Designing a minibinder for a polymer-forming cytoskeletal protein

The target is a polymer-forming cytoskeletal protein from an Actinomycetes bacterium.

Target sequence: MLLKKTPEIKGSKTITVIAEGVTVEGKINSPGITRIDGIVKGEIISDIELVIGKEGKVNATVQTKNVIVAGSFNGEMNATGEVEISSTGKFIGILTQKDALLTIVKGGLFKGESIISQSGTTPGTSSSMQTPKEKK

Starting binder: DYKYEERFEDGEYVLALRAPKNEEFTEEELAFLREQYAKLLEAYGGRVFVELYYYDEGDYTYAVMRIRKLPPKKPNQ

Predicted starting complex, target first:
Amino acid sequence: MLLKKTPEIKGSKTITVIAEGVTVEGKINSPGITRIDGIVKGEIISDIELVIGKEGKVNATVQTKNVIVAGSFNGEMNATGEVEISSTGKFIGILTQKDALLTIVKGGLFKGESIISQSGTTPGTSSSMQTPKEKK
Amino acid sequence: DYKYEERFEDGEYVLALRAPKNEEFTEEELAFLREQYAKLLEAYGGRVFVELYYYDEGDYTYAVMRIRKLPPKKPNQ
Repeated sequence: MLLKKTPEIKGSKTITVIAEGVTVEGKINSPGITRIDGIVKGEIISDIELVIGKEGKVNATVQTKNVIVAGSFNGEMNATGEVEISSTGKFIGILTQKDALLTIVKGGLFKGESIISQSGTTPGTSSSMQTPKEKK
Repeated sequence: DYKYEERFEDGEYVLALRAPKNEEFTEEELAFLREQYAKLLEAYGGRVFVELYYYDEGDYTYAVMRIRKLPPKKPNQ
């Protein structure tokens, strides 16, 4: 009957836009989609998708699901979904993914390390002891 | 049909695809690049250095992907 009390919150997604001419230094944490057309330094968490527009310049550590890079990215990115570098996009740094879902459109550039994460570990915070070096 | 070249020299794998300059690479060609990238990434233990860029020459554009094995990782640094 009704217990489909649904997590039907998809009628409203958070959309964050950092416009051209804006500079942000710090942390952006969005449960939805983030588009950057300005300058961002620091850390970005965007749960659904990150879009770096043609004028965007991002020097950051990023955690996201899907990403489109049409501007300039330099740093570390952990993407659990698809990564696309558009015709004007430039990615320099480290890309960690769950699956190798990287697409580069004519004109784009990727240069750096590509790593498949076994368990989506959070970079930078690991406590160790009983590390489960299990393979699955 | 499209042309490609593969070469493995000096520890570096190089794959080059070619398409006419006035045409976009198709989804099939992009999928081919992605498949080769995934195969090599798996073959090298899940960690590679990649350089992928486009190069124009004459009436063609080349998509060039260079892949090398990463050096042994450092412990927690």

All structures and outcomes here come from computed predictions of the interface, not from measurements.

Step 1. K73L scores level with the starting design, which remains the incumbent. Neither Lys73 nor Leu73, in a binder loop, keeps a lasting contact with the target. The binder settles a little differently and its Leu41 reaches target Ala100, but trading charge for a hydrophobic group away from the interface brings no predicted benefit.

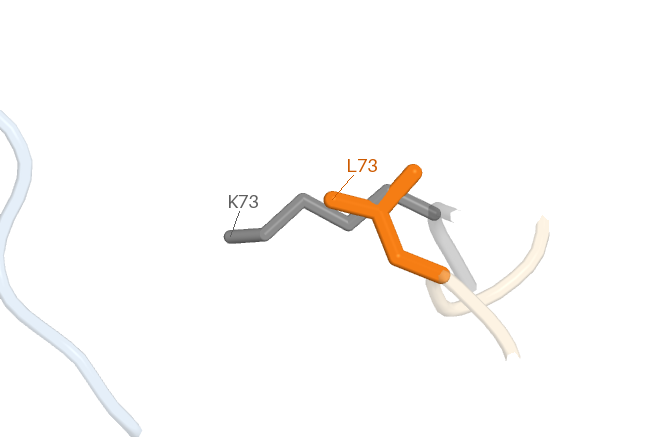
K73L, with no target residue near enough to draw; close-ups show the old side chain in gray, the new one in orange and target residues in blue. These views use one predicted model apiece and draw its polar contacts as dashes; a bond that most other predictions lack is treated as absent in the text.

Step 2. G46W leaves the score essentially unchanged and is set aside. Gly46, in the loop leading into the binder's third strand, forms a backbone hydrogen bond with target Ile116. Trp46 keeps that bond and also rests its side chain against Ile116. The position accommodates a large ring, which suggests that its useful contribution comes from the main chain.

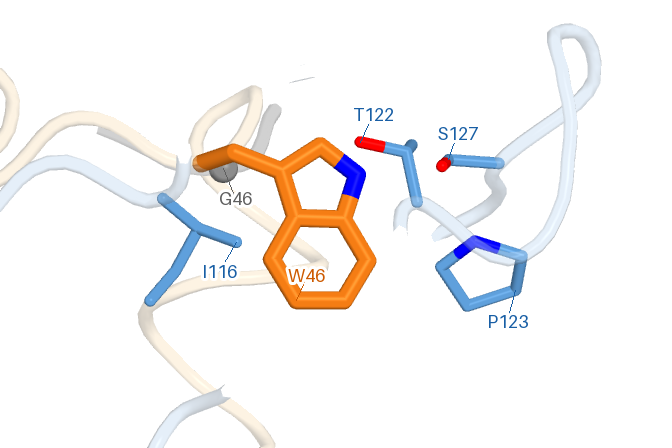
G46W with target Ile116, Thr122, Pro123 and Ser127.

Step 3. Y37M is predicted to destabilize the complex, so Tyr37 stays. From the binder's first helix, the tyrosine lies against target Ala100, Leu102 and Ser114 and hydrogen-bonds to Ser114. Met37 retains only the Leu102 contact. This mixed surface appears to suit a broad ring with a polar tip, and methionine offers neither.

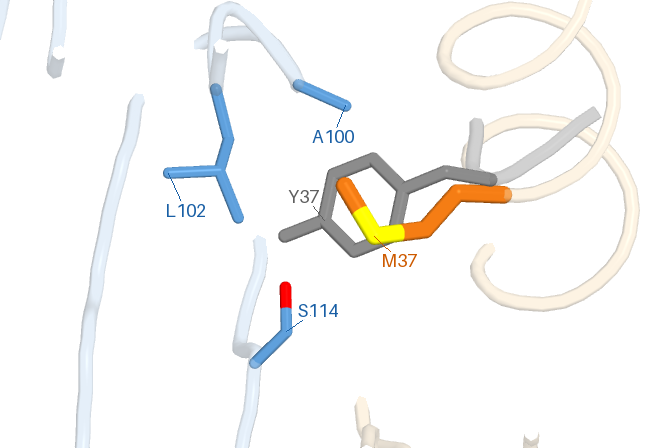
Y37M with target Ala100, Leu102 and Ser114.

Step 4. Y54R scores below the incumbent and is dropped. Tyr54, on the binder's third strand, covers the target's Val105 to Gly107 loop and hydrogen-bonds to the backbone of Ile104 and Lys106. Arg54 keeps the Ile104 bond and forms a backbone bond with Gly107, but loses the bond to Lys106. The binder moves, its Thr61 leaving target Lys106 while its Asp56 forms a salt bridge there. A flexible, positive side chain may fit this lysine-bearing loop less well than a flat ring.

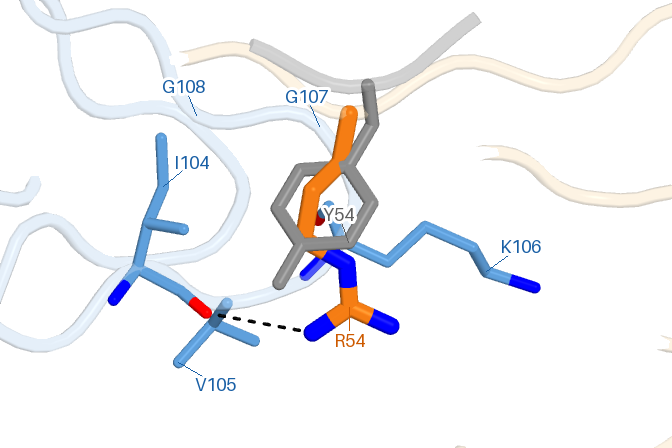
Y54R with target Ile104 through Gly108.

Step 5. With L41Y, the design is expected to be a much weaker binder, and Leu41 is retained. The leucine, on the binder's first helix, touches target Ile116. Tyr41 spreads over Ser114, Ile115 and Ile116 and hydrogen-bonds to the backbone of both isoleucines. These added contacts do not explain the loss. One possibility is that the bulky, polar ring crowds the place where the binder and target strands pair.

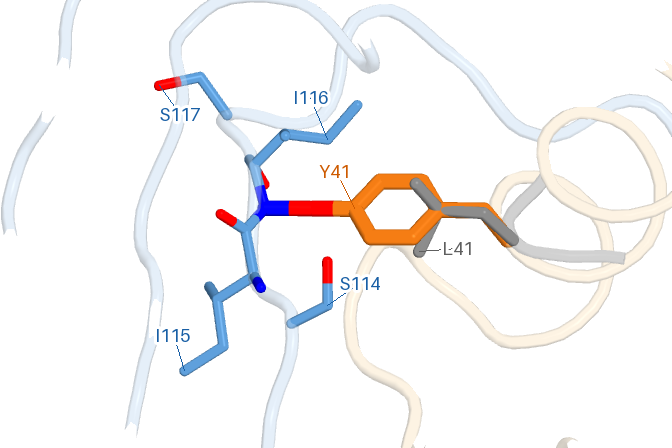
L41Y with target Ser114, Ile115, Ile116 and Ser117.

Step 6. L41I scores about the same as the incumbent and is not carried forward. Ile41 extends the leucine's contact with target Ile116 to Ser114 and Ile115, and binder Tyr54 now leans on target Ile104. Isoleucine touches the same stretch as tyrosine did without the penalty, so a compact aliphatic side chain seems the better match.

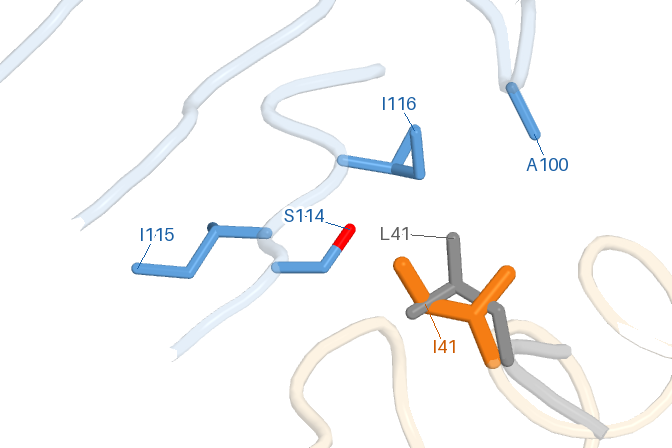
L41I with target Ala100, Ser114, Ile115 and Ile116.

Step 7. V48I, V50A and A63Q together are predicted to stabilize the complex, and this design becomes the incumbent. On the binder's third strand, Ile48 preserves valine's backbone pairing and side-chain contact with target Ser114. Ala50 likewise keeps the backbone bond to Gly112 and the contact with Phe110. On the fourth strand, Gln63 grazes target Ile104, where alanine had no regular partner. Binder Leu52 also comes to rest on target Phe110, perhaps given room by the smaller residue at position 50, but no single substitution can be credited.

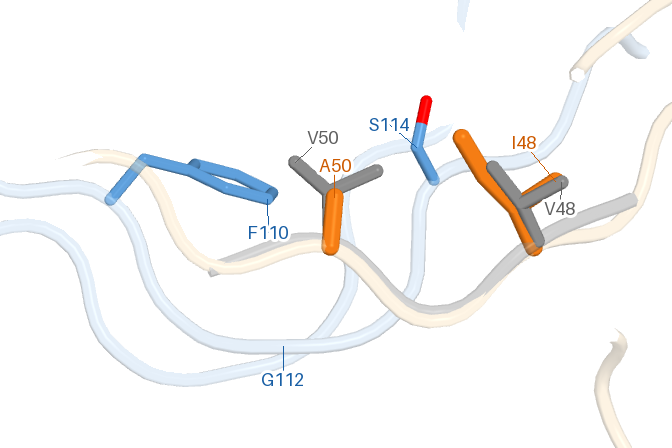
V50A and V48I with target Phe110, Gly112 and Ser114.

Step 8. E24Y scores below the incumbent, which keeps Glu24. This binder loop residue only brushes target Lys106, and Tyr24 makes no consistent contact at all. The binder repositions, and its Tyr54 loses the hydrogen bond to the Lys106 backbone. A negative charge near the lysine may help orient the loop even without a firm salt bridge.

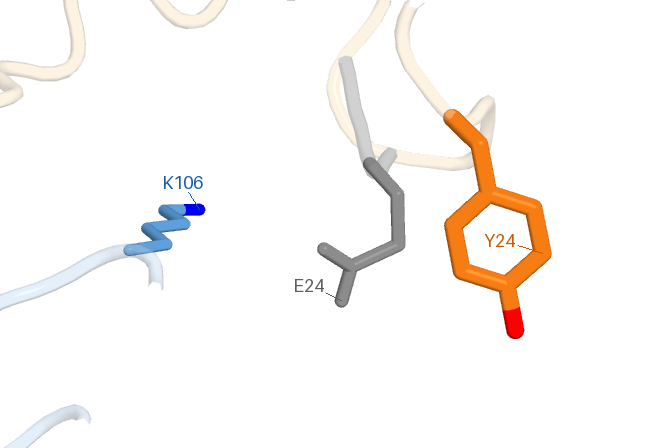
E24Y with target Lys106.

Step 9. L70F is expected to make a weaker binder and is discarded. Leu70, in a binder loop, sits against target Glu113, whereas Phe70 fails to hold any contact. The docking changes, and binder Phe49 comes away from target Lys111. The rigid ring may be unable to take leucine's place beside the paired strands.

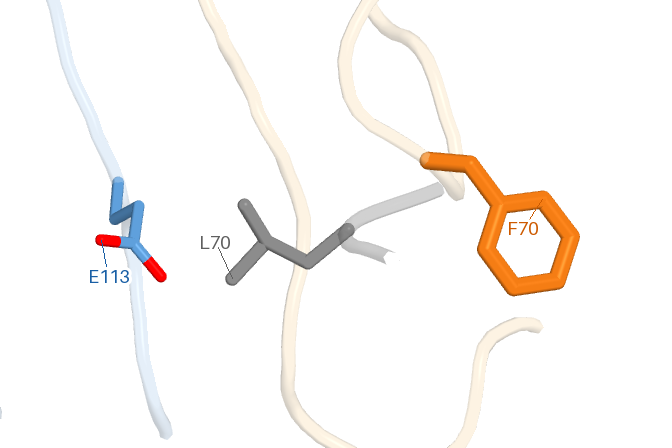
L70F with target Glu113.

Step 10. The combination of E5S, I48V and Y54F makes no clear difference to the score, and the incumbent stands. Position 5, on the binder's first strand, is away from the target with either residue, and Val48 engages target Ser114 as Ile48 does. Phe54 gives up the tyrosine's hydrogen bonds but lies along target Ile104 through Gly108. Binder Glu51 also gains a salt bridge with target Lys111. The ring at position 54 may matter more than its hydroxyl, although the accompanying changes could mask a cost.

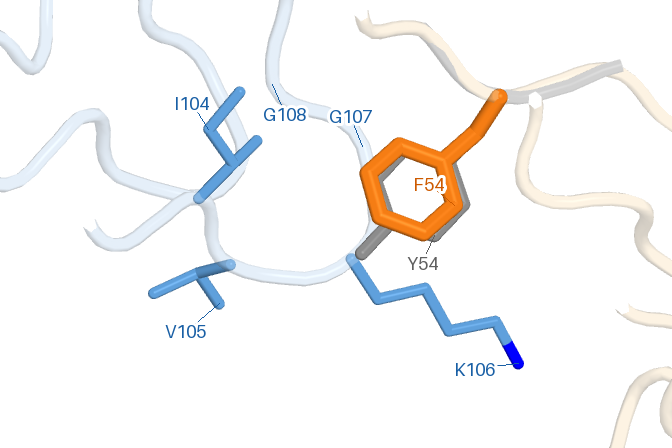
Y54F with target Ile104 through Gly108.

Step 11. L70R is predicted to destabilize the complex, so Leu70 again stays. Although opposite in charge to target Glu113, Arg70 forms no lasting contact with it. The binder shifts, and its Arg47 makes that salt bridge instead. Binder Phe49 slides from target Lys111 and Gly112 to Glu113, and binder Tyr54 loses its bond to target Lys106. As with phenylalanine, the likely cost is losing a leucine that helps seat the binder.

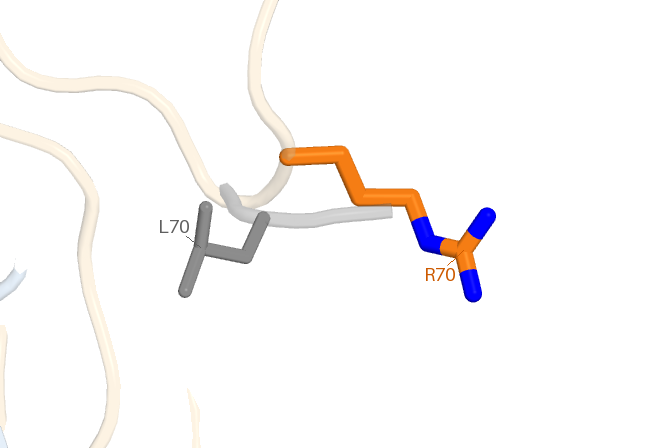
L70R, with no target residue close enough to appear.

Step 12. A50Y scores below the incumbent and is not kept. Like alanine, binder Tyr50 pairs with the backbone of target Gly112 and touches Phe110, and it reaches further, to Leu102 and Ile104. Meanwhile binder Leu52 loses its side-chain contact with Phe110, and binder Tyr54 loses its contact with Val105 and its bond to Lys106. The large ring seems to win its contacts at its neighbors' expense.

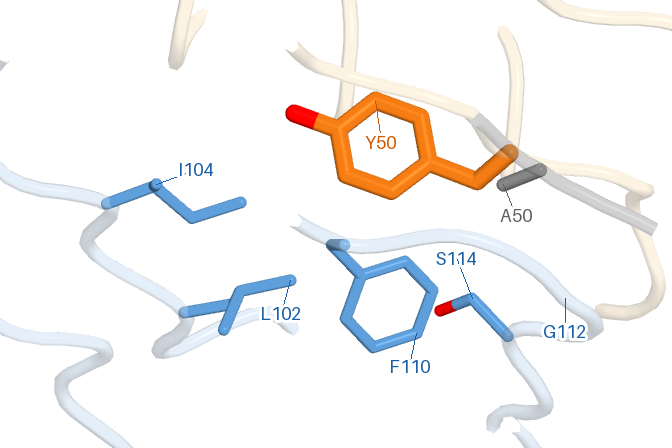
A50Y with target Leu102, Ile104, Phe110, Gly112 and Ser114.

Step 13. A50N scores above the incumbent and replaces it. Binder Asn50 has the same partners as alanine, target Phe110 and the Gly112 backbone, so its own contacts do not account for the gain. Elsewhere, binder Pro20 forms a backbone hydrogen bond to target Lys106, and binder Arg34 meets target Leu102 and Thr103. Binder Tyr54 lets go of target Val105 and Lys106, so those contacts appear dispensable. A modest side chain at position 50 may let the surrounding interface settle more favorably.

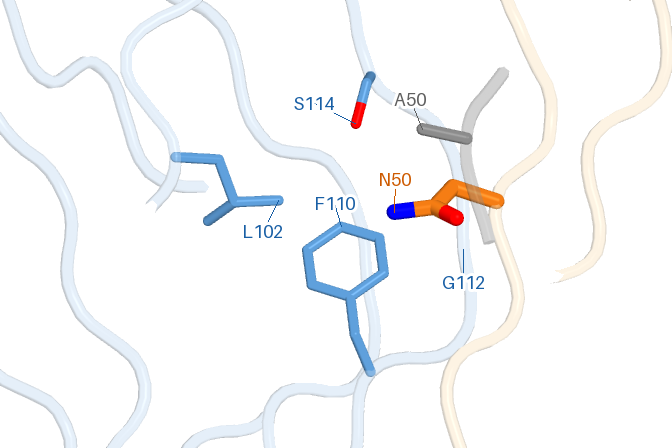
A50N with target Leu102, Phe110, Gly112 and Ser114.

Step 14. E51M has little effect on the score, and Glu51 remains. On the binder's third strand, the glutamate lies alongside target Lys111, while Met51 only skims Phe110 and Lys111. Glutamate is a natural partner for lysine, but removing its charge costs little, which suggests that this pairing is a minor part of the interface.

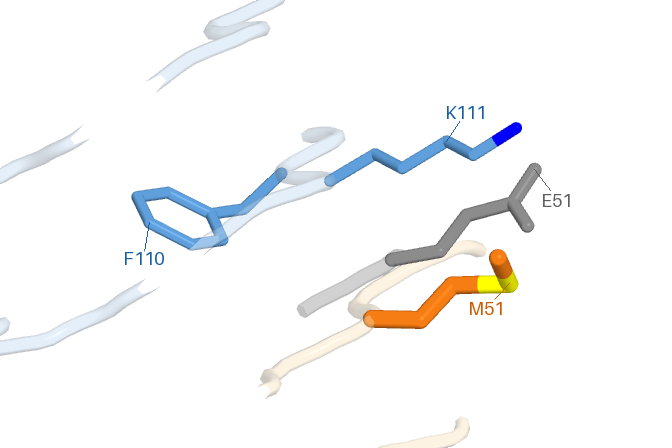
E51M with target Phe110 and Lys111.

Step 15. F25I, L41M and E42D together are expected to give a much weaker binder, and none is adopted. In a binder loop, Ile25 loses the contact that phenylalanine made with target Lys106. On the first helix, Met41 keeps target Ser114 and Ile116 but loses Ala100, and Asp42 lacks glutamate's faint contact with Thr125 and Ser127. Binder Pro20 also releases target Lys106, and binder Arg34 leaves target Leu102. A new hydrogen bond from binder Asn50 to target Ser114 does not compensate. The loss cannot be assigned to one substitution.

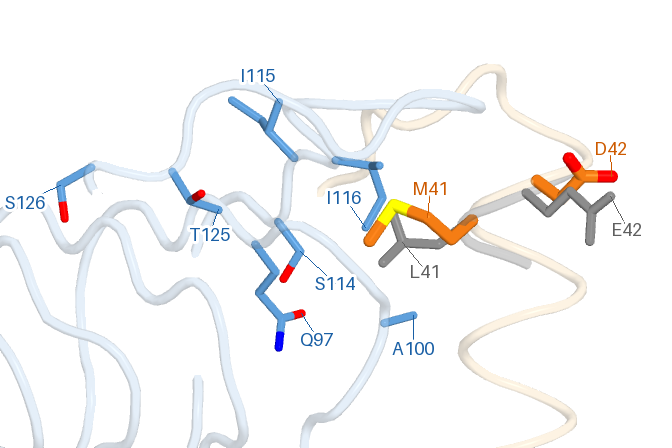
L41M and E42D with target Gln97, Ala100, Ser114 through Ile116, Thr125 and Ser126.

Step 16. E42K is predicted to stabilize the complex and becomes the incumbent. Binder Lys42 has no persistent partner, where glutamate lightly touched Thr125 and Ser127 in the target's tail. The gains lie elsewhere: binder Phe25 reaches target Val105, and binder Leu33 meets target Ile104. The effect is presumably indirect, perhaps through the placement of the helix, and the contacts do not show why lysine helps.

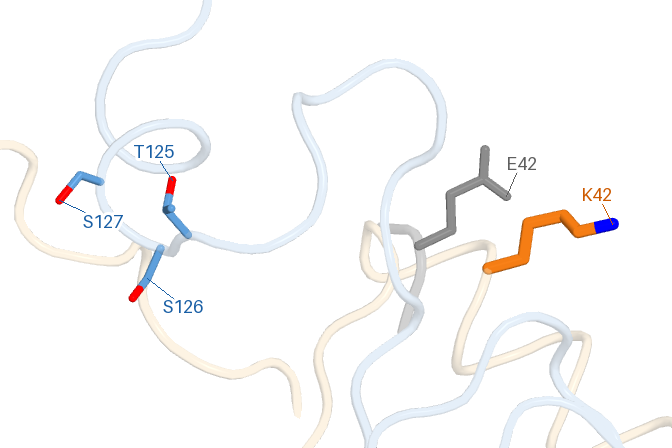
E42K with target Thr125, Ser126 and Ser127.

Step 17. K21R, I48K and N50R together score far below the incumbent and are rejected. Beforehand, the backbone of binder Lys21 bonds to target Lys106, while binder Ile48 and Asn50 pair with target Ser114 and Gly112. Afterward, the binder cannot be placed reliably, so no new contacts can be described. Long, charged side chains at positions 48 and 50 plausibly clash with the largely nonpolar surface around target Phe110, but no substitution is isolated here.

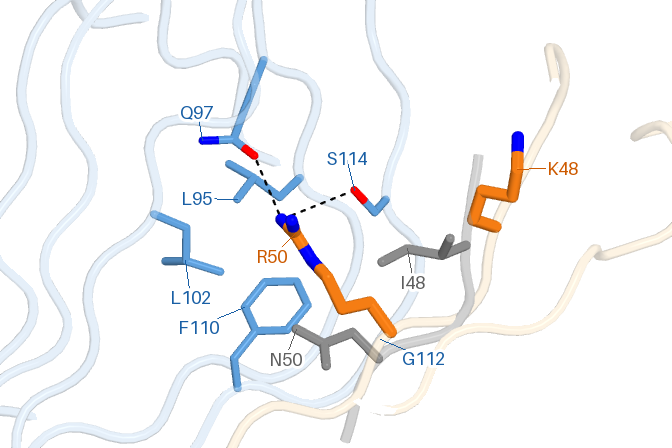
N50R and I48K with target Leu95, Gln97, Leu102, Phe110, Gly112 and Ser114.

The best design is the one from step 16. It carries E42K, V48I, V50N and A63Q relative to the start, scores far above it, and has a confidently predicted interface.

Final binder: DYKYEERFEDGEYVLALRAPKNEEFTEEELAFLREQYAKLLKAYGGRIFNELYYYDEGDYTYQVMRIRKLPPKKPNQ

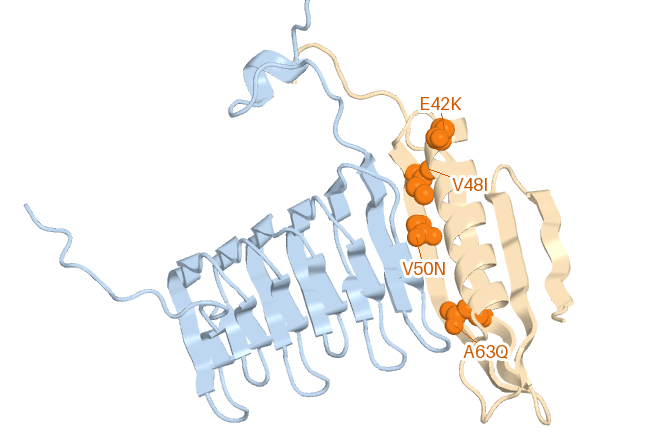
The final complex, with the target pale blue, the binder pale orange and the side chains that differ from the start as orange spheres.

The predictions favor a binder that pairs a strand with the target's Phe110 to Ile116 edge, through backbone hydrogen bonds from binder positions 46, 48, 50 and 52. Valine or isoleucine suits position 48, and Leu52 covers target Ile104, Leu109 and Phe110. Position 50 favors a modest side chain, with asparagine scoring above alanine and tyrosine below it.

On the binder's helix, the predictions favor Tyr37, with its ring against target Ala100 and Leu102 and its hydroxyl toward Gln97 and Ser114. They also favor leucine or isoleucine at position 41, beside target Ile116, and lysine at position 42, despite its lack of direct contact. Around the target's Val105 to Gly108 loop, the best design uses backbone bonds from binder Pro20, Lys21 and Glu23, aromatic rings at positions 25 and 54, and hydrogen bonds from Gln63. Binder Glu24 and Leu70 are worth keeping.

The predictions disfavor tyrosine at binder positions 24, 41 and 50, methionine at 37, arginine at 54, and phenylalanine or arginine at 70. Long positive side chains at 48 and 50 are suspect, though they were tried only in combination. Extra contacts from a bulky side chain are not in themselves a sign of stronger predicted binding.